Scientist: A phenylalanine sits between a serine and a lysine in a loop of our target, a phosphoesterase from a Dehalococcoidia bacterium.

The target is: MARIVVISDTHARSLERLPQELLKELAEADWVVHCGDYTSIAVLSELRHLSRRFIGVYGNIDPREIREELPDKTVFEVEGRRIGVTHPAWGGPPFGIEEEIAKEFERVDIILFGHTHDACYKTIAGVVFLNPGQAYPSFKNPASLGIVTIGQEGMDVEIRSFE

The starting minibinder is: LKRLIERILEILLSDRLDDEERRLEDRVVREAAGGESYQQQQQQQQQQQQQLQQQPNTPGGRRYQRYQRAINRIRRRMRAIIKFLKRLLAAL

Predicted complex (target, then binder):
């Protein structure tokens, strides 16, 4: 059984600025995934040091240092499930974004994405789409993360929000 | 009416408002700690925030908790307003 903790849109100079409960979840994860918009190299470095296994992509406002170290999208495999990660940079209506994201990947079971800061998940045509939301609290949104648990009995997806 | 709601949402969801909230958070840490050296030592301020969070029973920790509760009340109200405006816009 593997526990994947998913965050995105950190927009911070250091992980210490994030909620303590969120930091605890990151430290206990088997995999940490960051879907883009860190936006400092310090956050990326801290995540790599903290994590047992780290997967990251860059976002649309990340600096060159981060864009040179991370891909714009990636696919990895956990317990036989293929997981895509991306940070969509295009604008558009608030609906249908999942269909456009799906075109970036050929055969995946789960797509993790950021950019909108809107924590949600849903299943479309057998593919689970998860946006963990923003990792910091703001007037617009609470801080949140996603948890994907994959094991022999299947897959579970949860969003947790923090004040 | 529709255009007015859209303009209000643009303001509420703007990056500029996010920047102002970040400035408020930094001021809260400074005020709770009783210091004025924020600009010179951002790294020290981050450590101060962590200490204030971990020691809620000190005077600085209690001030920090009071400010955080006030900020969280404002956040909840703002999120409720944004949610209401989005629902109203969808109905138009």
């Amino acid at each position: 059984m593997a526990r994947i903790v998913v965050i995105s849109d950190t927009h911070a100079r250091s992980l210490e600025r994030l909620p303590q409960e969120l930091l605890k979840e990151l430290a206990e994860a088997d995999w940490v995934v960051h879907c883009g918009d860190y936006t400092s190299i310090a956050v990326l470095s801290e995540l790599r040091h903290l994590s047992r296994r780290f997967i990251g992509v860059y976002g649309n406002i990340d600096p060159r240092e981060i864009r040179e170290e991370l891909p714009d999208k990636t696919v990895f495999e956990v317990e036989g499930r293929r997981i895509g990660v991306t940070h969509p940079a295009w604008g558009g209506p608030p609906f249908g974004i999942e269909e456009e994201i799906a075109k970036e990947f050929e055969r995946v079971d789960i797509i993790l994405f950021g950019h909108t800061h809107d924590a949600c998940y849903k299943t479309i045509a057998g593919v689970v789409f998860l946006n963990p939301g923003q990792a910091y609290p703001s007037f617009k949104n609470p801080a949140s993360l996603g948890i994907v648990t994959i094991g022999q009995e299947g897959m579970d997806v949860e969003i947790r929000s923090f004040e | 009416l529709k255009r007015l709601i859209e303009r209000i949402l643009e303001i509420l969801l703007s990056d500029r408002l996010d920047d102002e909230e970040r400035r408020l958070e930094d001021r809260v840490v400074r005020e709770a700690a009783g210091g004025e050296s924020y600009q010179q030592q951002q790294q020290q301020q981050q450590q101060q925030q962590q200490q204030l969070q971990q020691q809620p029973n000190t005077p600085g920790g209690r001030r920090y908790q009071r400010y955080q509760r006030a900020i969280n009340r404002i956040r909840r109200r703002m999120r409720a307003i944004i949610k209401f405006l989005k629902r109203l816009l969808a109905a138009l």

Colleague: Every structure and binding effect we discuss is computed, not measured. The starting design has no reliable docked position.

Scientist: What about Q53Y in the binder's third helix, where the glutamine has no contacts we can trust?

Colleague: The mutant ranks about level with the start, which we keep. The tyrosine finds no lasting partner.

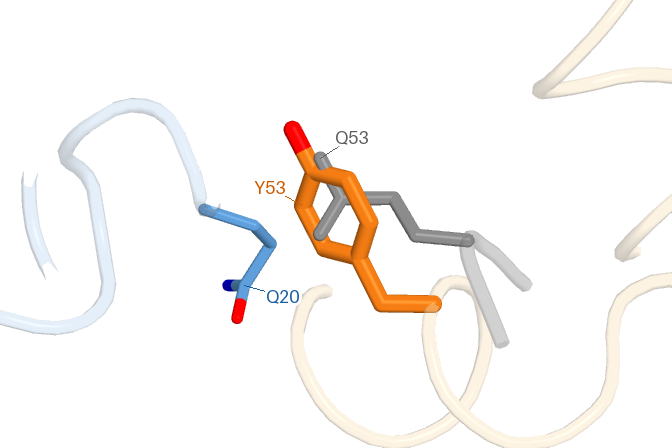
Q53Y near the target's Q20, with the old side chain gray, the new one orange and target residues blue. These views use one predicted model apiece and draw its polar contacts as dashes; the text goes by what most predictions agree on, which may be fewer bonds.

Scientist: And Q49I, replacing another glutamine without known contacts in that helix?

Colleague: It ranks higher and becomes the current lead. The isoleucine has no stable hold on the target, so contacts don't explain the gain.

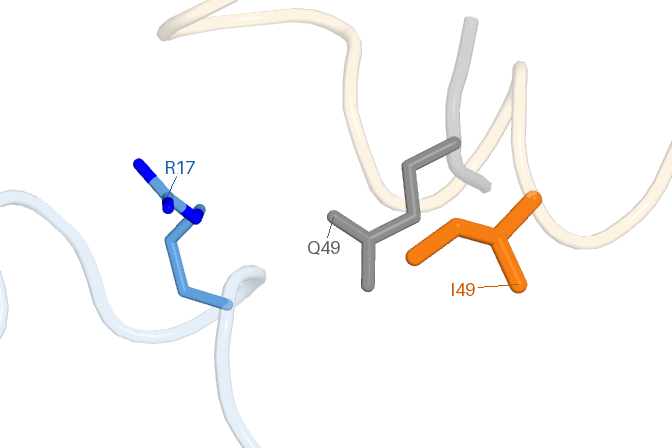
Q49I with the target's R17.

Scientist: Next is E20F+Q53R+Y67L+R79W. Only R79, in the fourth helix, has steady contacts, lying against the target's K140, N141 and P142 and hydrogen-bonding to the S138 and N141 backbone.

Colleague: The combination is predicted to strengthen binding and takes the lead, in a shifted pose. W79 keeps those hydrogen bonds, adds one to the target's F139 backbone, and rests against N141, P142 and E163. F20, in the second helix, meets the target's F139. R53 bonds to the target's E16 backbone, though near the like-charged R17, and L67 stays unengaged. The binder's D18 leaves the target's Y136 and S138 for K140. Aromatic packing may help, but no single substitution can take credit yet.

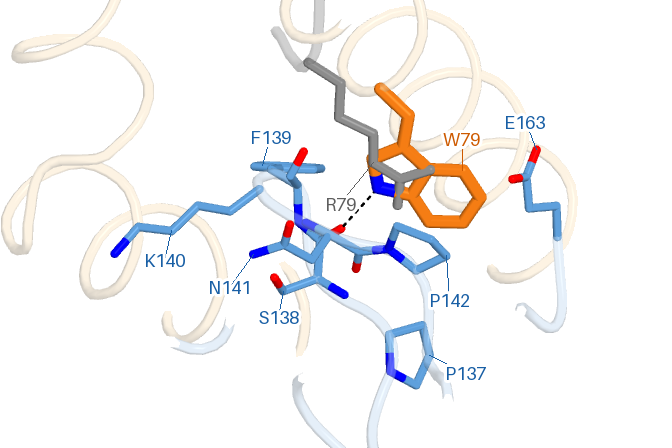
R79W with the target's P137 through P142 and E163.

Scientist: What does W79S do, putting a small side chain against that loop?

Colleague: It ranks far lower, so tryptophan stays. The binder no longer docks convincingly, which suggests that serine is too small to anchor it there.

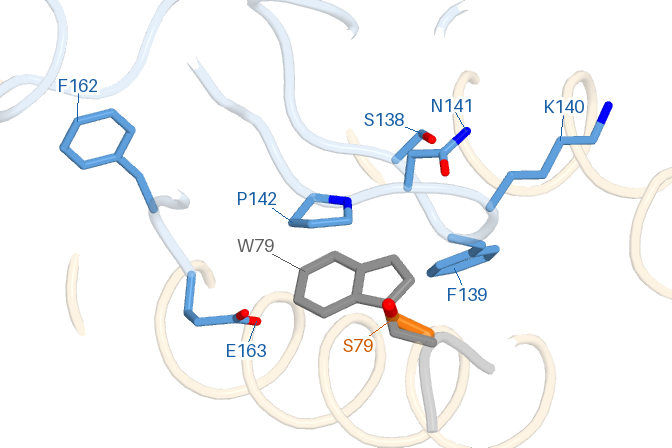
W79S with the target's S138 through P142, F162 and E163.

Scientist: Back in the third helix, I49 has no steady partner. How does I49E fare?

Colleague: It scores above the current lead and replaces it. The glutamate forms a salt bridge with the target's R17, a likely source of the gain. The backbone of the binder's S14 also picks up a hydrogen bond to the target's K140.

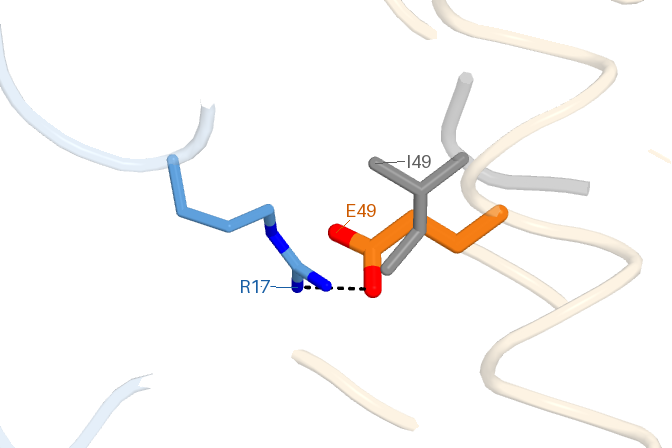
I49E with the target's R17.

Scientist: And W79R? The tryptophan now covers the target's P137, N141, P142 and E163 and bonds to the S138 and F139 backbone.

Colleague: Restoring arginine is predicted to weaken binding, so we keep W79. Arginine retains the bond to the target's S138 and touches K140, N141 and P142, but loses P137, E163 and the F139 bond. A broad, rigid ring seems to fit better than either a flexible chain or a short one.

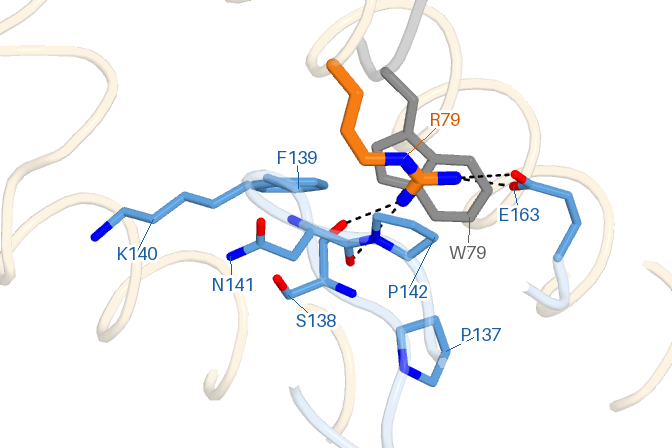
W79R with the target's P137 through P142 and E163.

Scientist: Consider Q41D+R53Y. Q41 is an unengaged loop residue, while R53 bonds to the target's E16 backbone beside R17.

Colleague: The pair is predicted to be helpful and carries forward. Y53 keeps the bond and lies against the target's E16 and R17, the binder's Y64 gains a hydrogen bond to that arginine, and D41 finds no partner. Relief of charge repulsion is plausible, although the substitutions aren't separated. Tyrosine did nothing evident in the undocked start, so it may need an established interface.

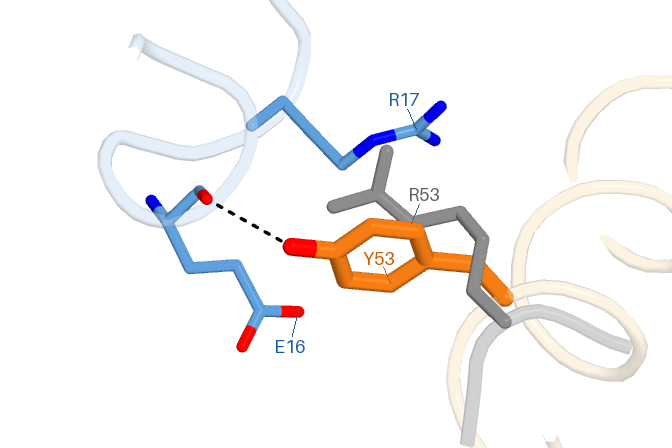
R53Y with the target's E16 and R17.

Scientist: What about L13D+Q46N+I74V+K83Y? L13, in the first helix, touches the target's K140, and Q46 its R13, each also making a backbone hydrogen bond. I74 meets the target's F139, and K83 grazes E163.

Colleague: This mutant scores below the current lead and is dropped. D13 keeps its bond and adds a salt bridge to the target's K140, and E49 gains packing against R17. N46 still touches the target's R13 but loses its bond, V74 stays on F139, and Y83 has no partner. Shorter side chains may fit less snugly, but we can't assign the loss to any one.

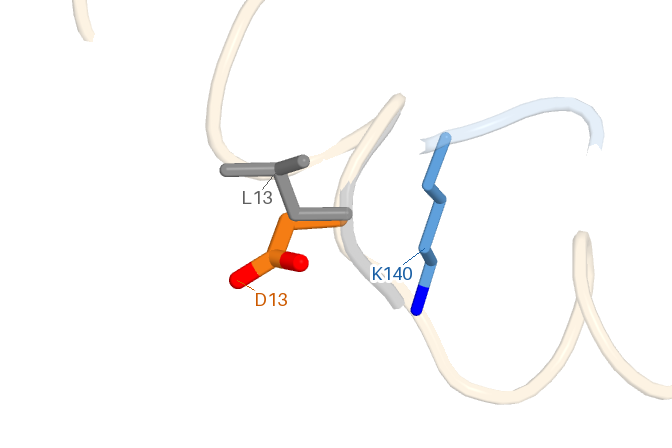
L13D with the target's K140.

Scientist: And S14N, in a binder loop whose backbone bonds to the target's K140?

Colleague: It is predicted to be harmless but no better, so serine remains. Asparagine keeps the bond, presumably because that depends little on the side chain.

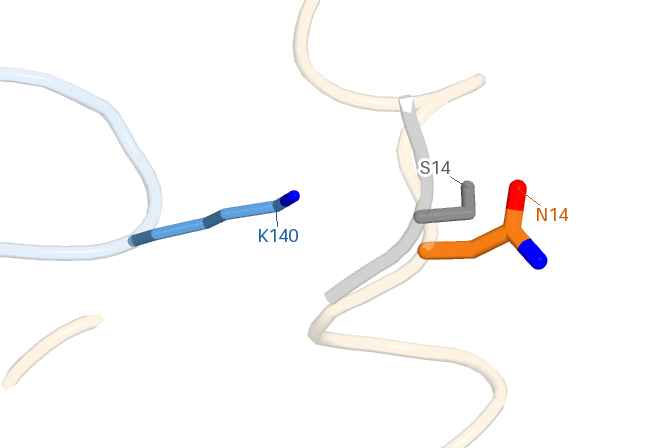
S14N with the target's K140.

Scientist: K83, in the fourth helix, only brushes the target's E163. What does K83R alone do?

Colleague: The ranking hardly moves, and lysine stays. Arginine does form a salt bridge with E163, but competition from water may leave it worth little.

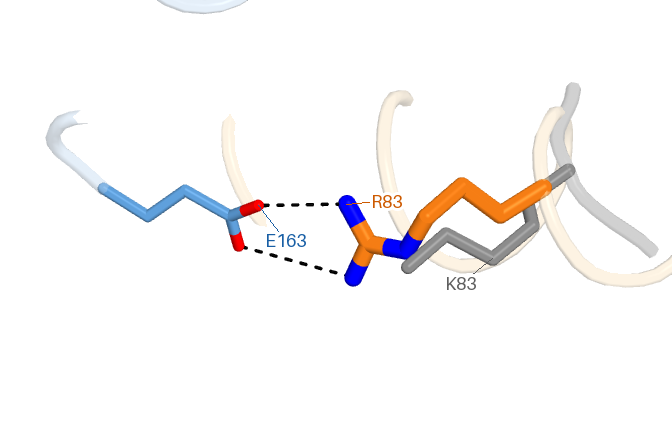
K83R with the target's E163.

Scientist: D18, in the second helix, lies against the target's K140 and forms a salt bridge with it. How about D18Y?

Colleague: That is predicted to be harmful, and we keep aspartate. Tyrosine merely skims the target's H11 and H117, while the backbone bonds from the binder's L13 and S14 to K140 disappear. The acid probably holds that lysine in place for its other partners.

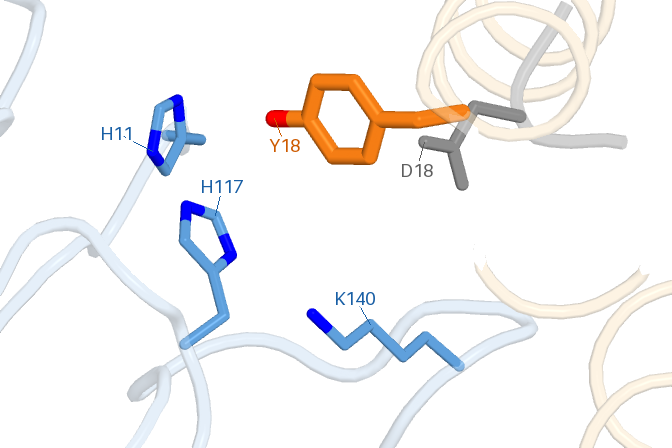
D18Y with the target's H11, H117 and K140.

Scientist: Q50, in the third helix, lightly touches the target's R13, E16 and R17. What happens with Q50E?

Colleague: It ranks higher, giving a new lead. Glutamate forms salt bridges with both arginines. These apparently outweigh the like charge of the target's E16 nearby, Y53's lost contacts with E16, and Y64's lost bond to R17.

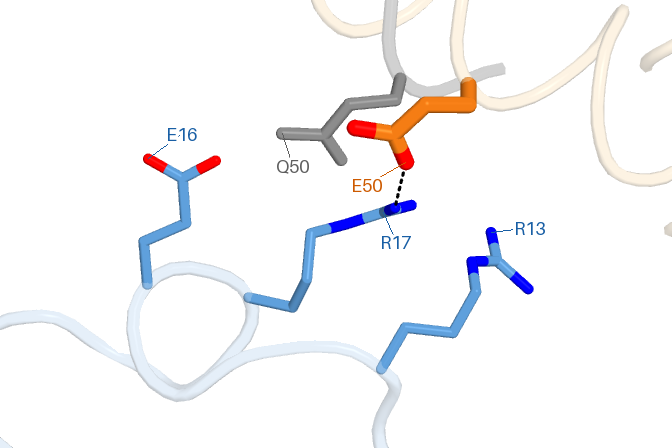
Q50E with the target's R13, E16 and R17.

Scientist: In this lead, K83 has its own salt bridge with the target's E163. What does K83R do now?

Colleague: It scores about the same and isn't adopted. Arginine keeps the bridge, so either positive side chain seems to serve.

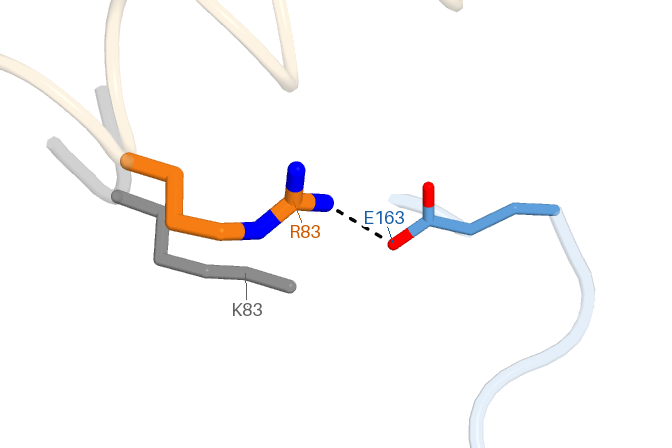
K83R with the target's E163.

Scientist: And E36G+K83R, changing an unengaged loop glutamate along with that bridging lysine?

Colleague: The predicted effect is neutral, leaving the lead unchanged. G36 makes no steady contact and R83 preserves the bridge, so the interface appears little altered.

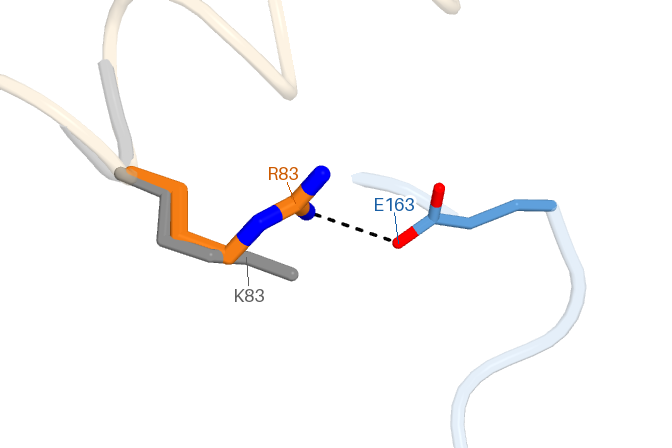
K83R, from E36G+K83R, with the target's E163.

Scientist: E49 now forms salt bridges with the target's R13 and R17. What about E49Q?

Colleague: The mutant ranks lower, so glutamate stays. Glutamine only grazes the target's R17, and the binder's E50 loses its bridge to R13. The shape is similar, so charge is probably what counts. With isoleucine also ranking below glutamate, an acid looks best of those tried.

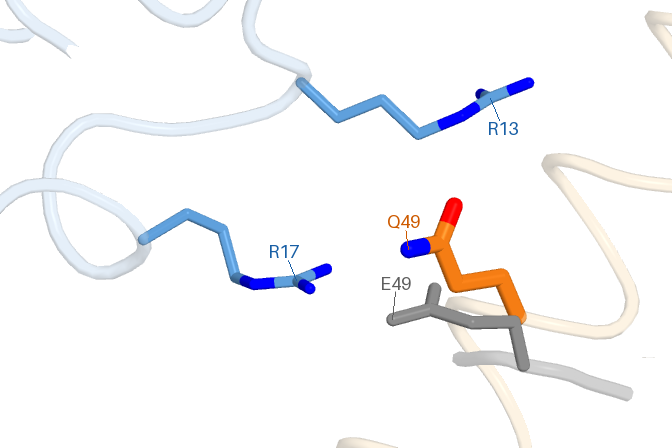
E49Q with the target's R13 and R17.

Scientist: Which design is best overall?

Colleague: The lead that gained Q50E, carrying E20F+Q41D+Q49E+Q50E+Q53Y+Y67L+R79W relative to the start. It ranks far above the start and has a confidently predicted interface.

Its sequence is: LKRLIERILEILLSDRLDDFERRLEDRVVREAAGGESYQQDQQQQQQQEEQLYQQPNTPGGRRYQRLQRAINRIRRRMWAIIKFLKRLLAAL

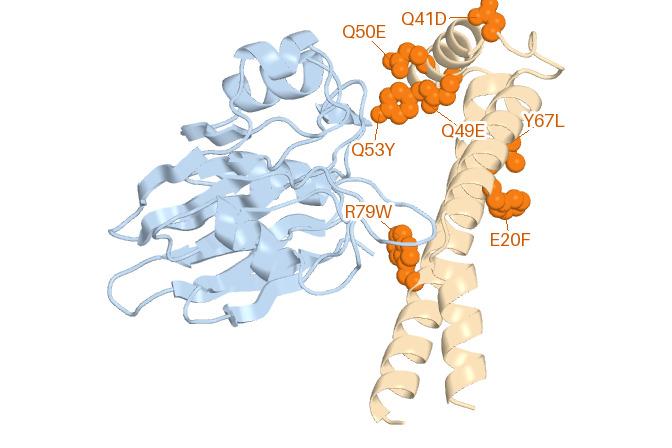
The final complex, with the target pale blue, the binder pale orange and side chains that differ from the start as orange spheres.

Scientist: So what does this target want from a binder?

Colleague: The predictions favor a large aromatic at binder position 79, with tryptophan spanning the target's P137 to P142 loop and reaching E163. The target's F139 is surrounded by the binder's L17, F20, L24, I74 and M78, along with E21 and R75, though none of these was varied alone. Its K140 suits an acid at binder position 18, supported by backbone bonds from 13 and 14.

The target's R13 and R17 favor glutamates at binder positions 49 and 50, with Y53 resting on R17 and Q54 bonding to the target's E16. Lysine and arginine serve equally at 83. The predictions argue against serine or arginine at 79, tyrosine at 18, and leaving 49 or 50 uncharged.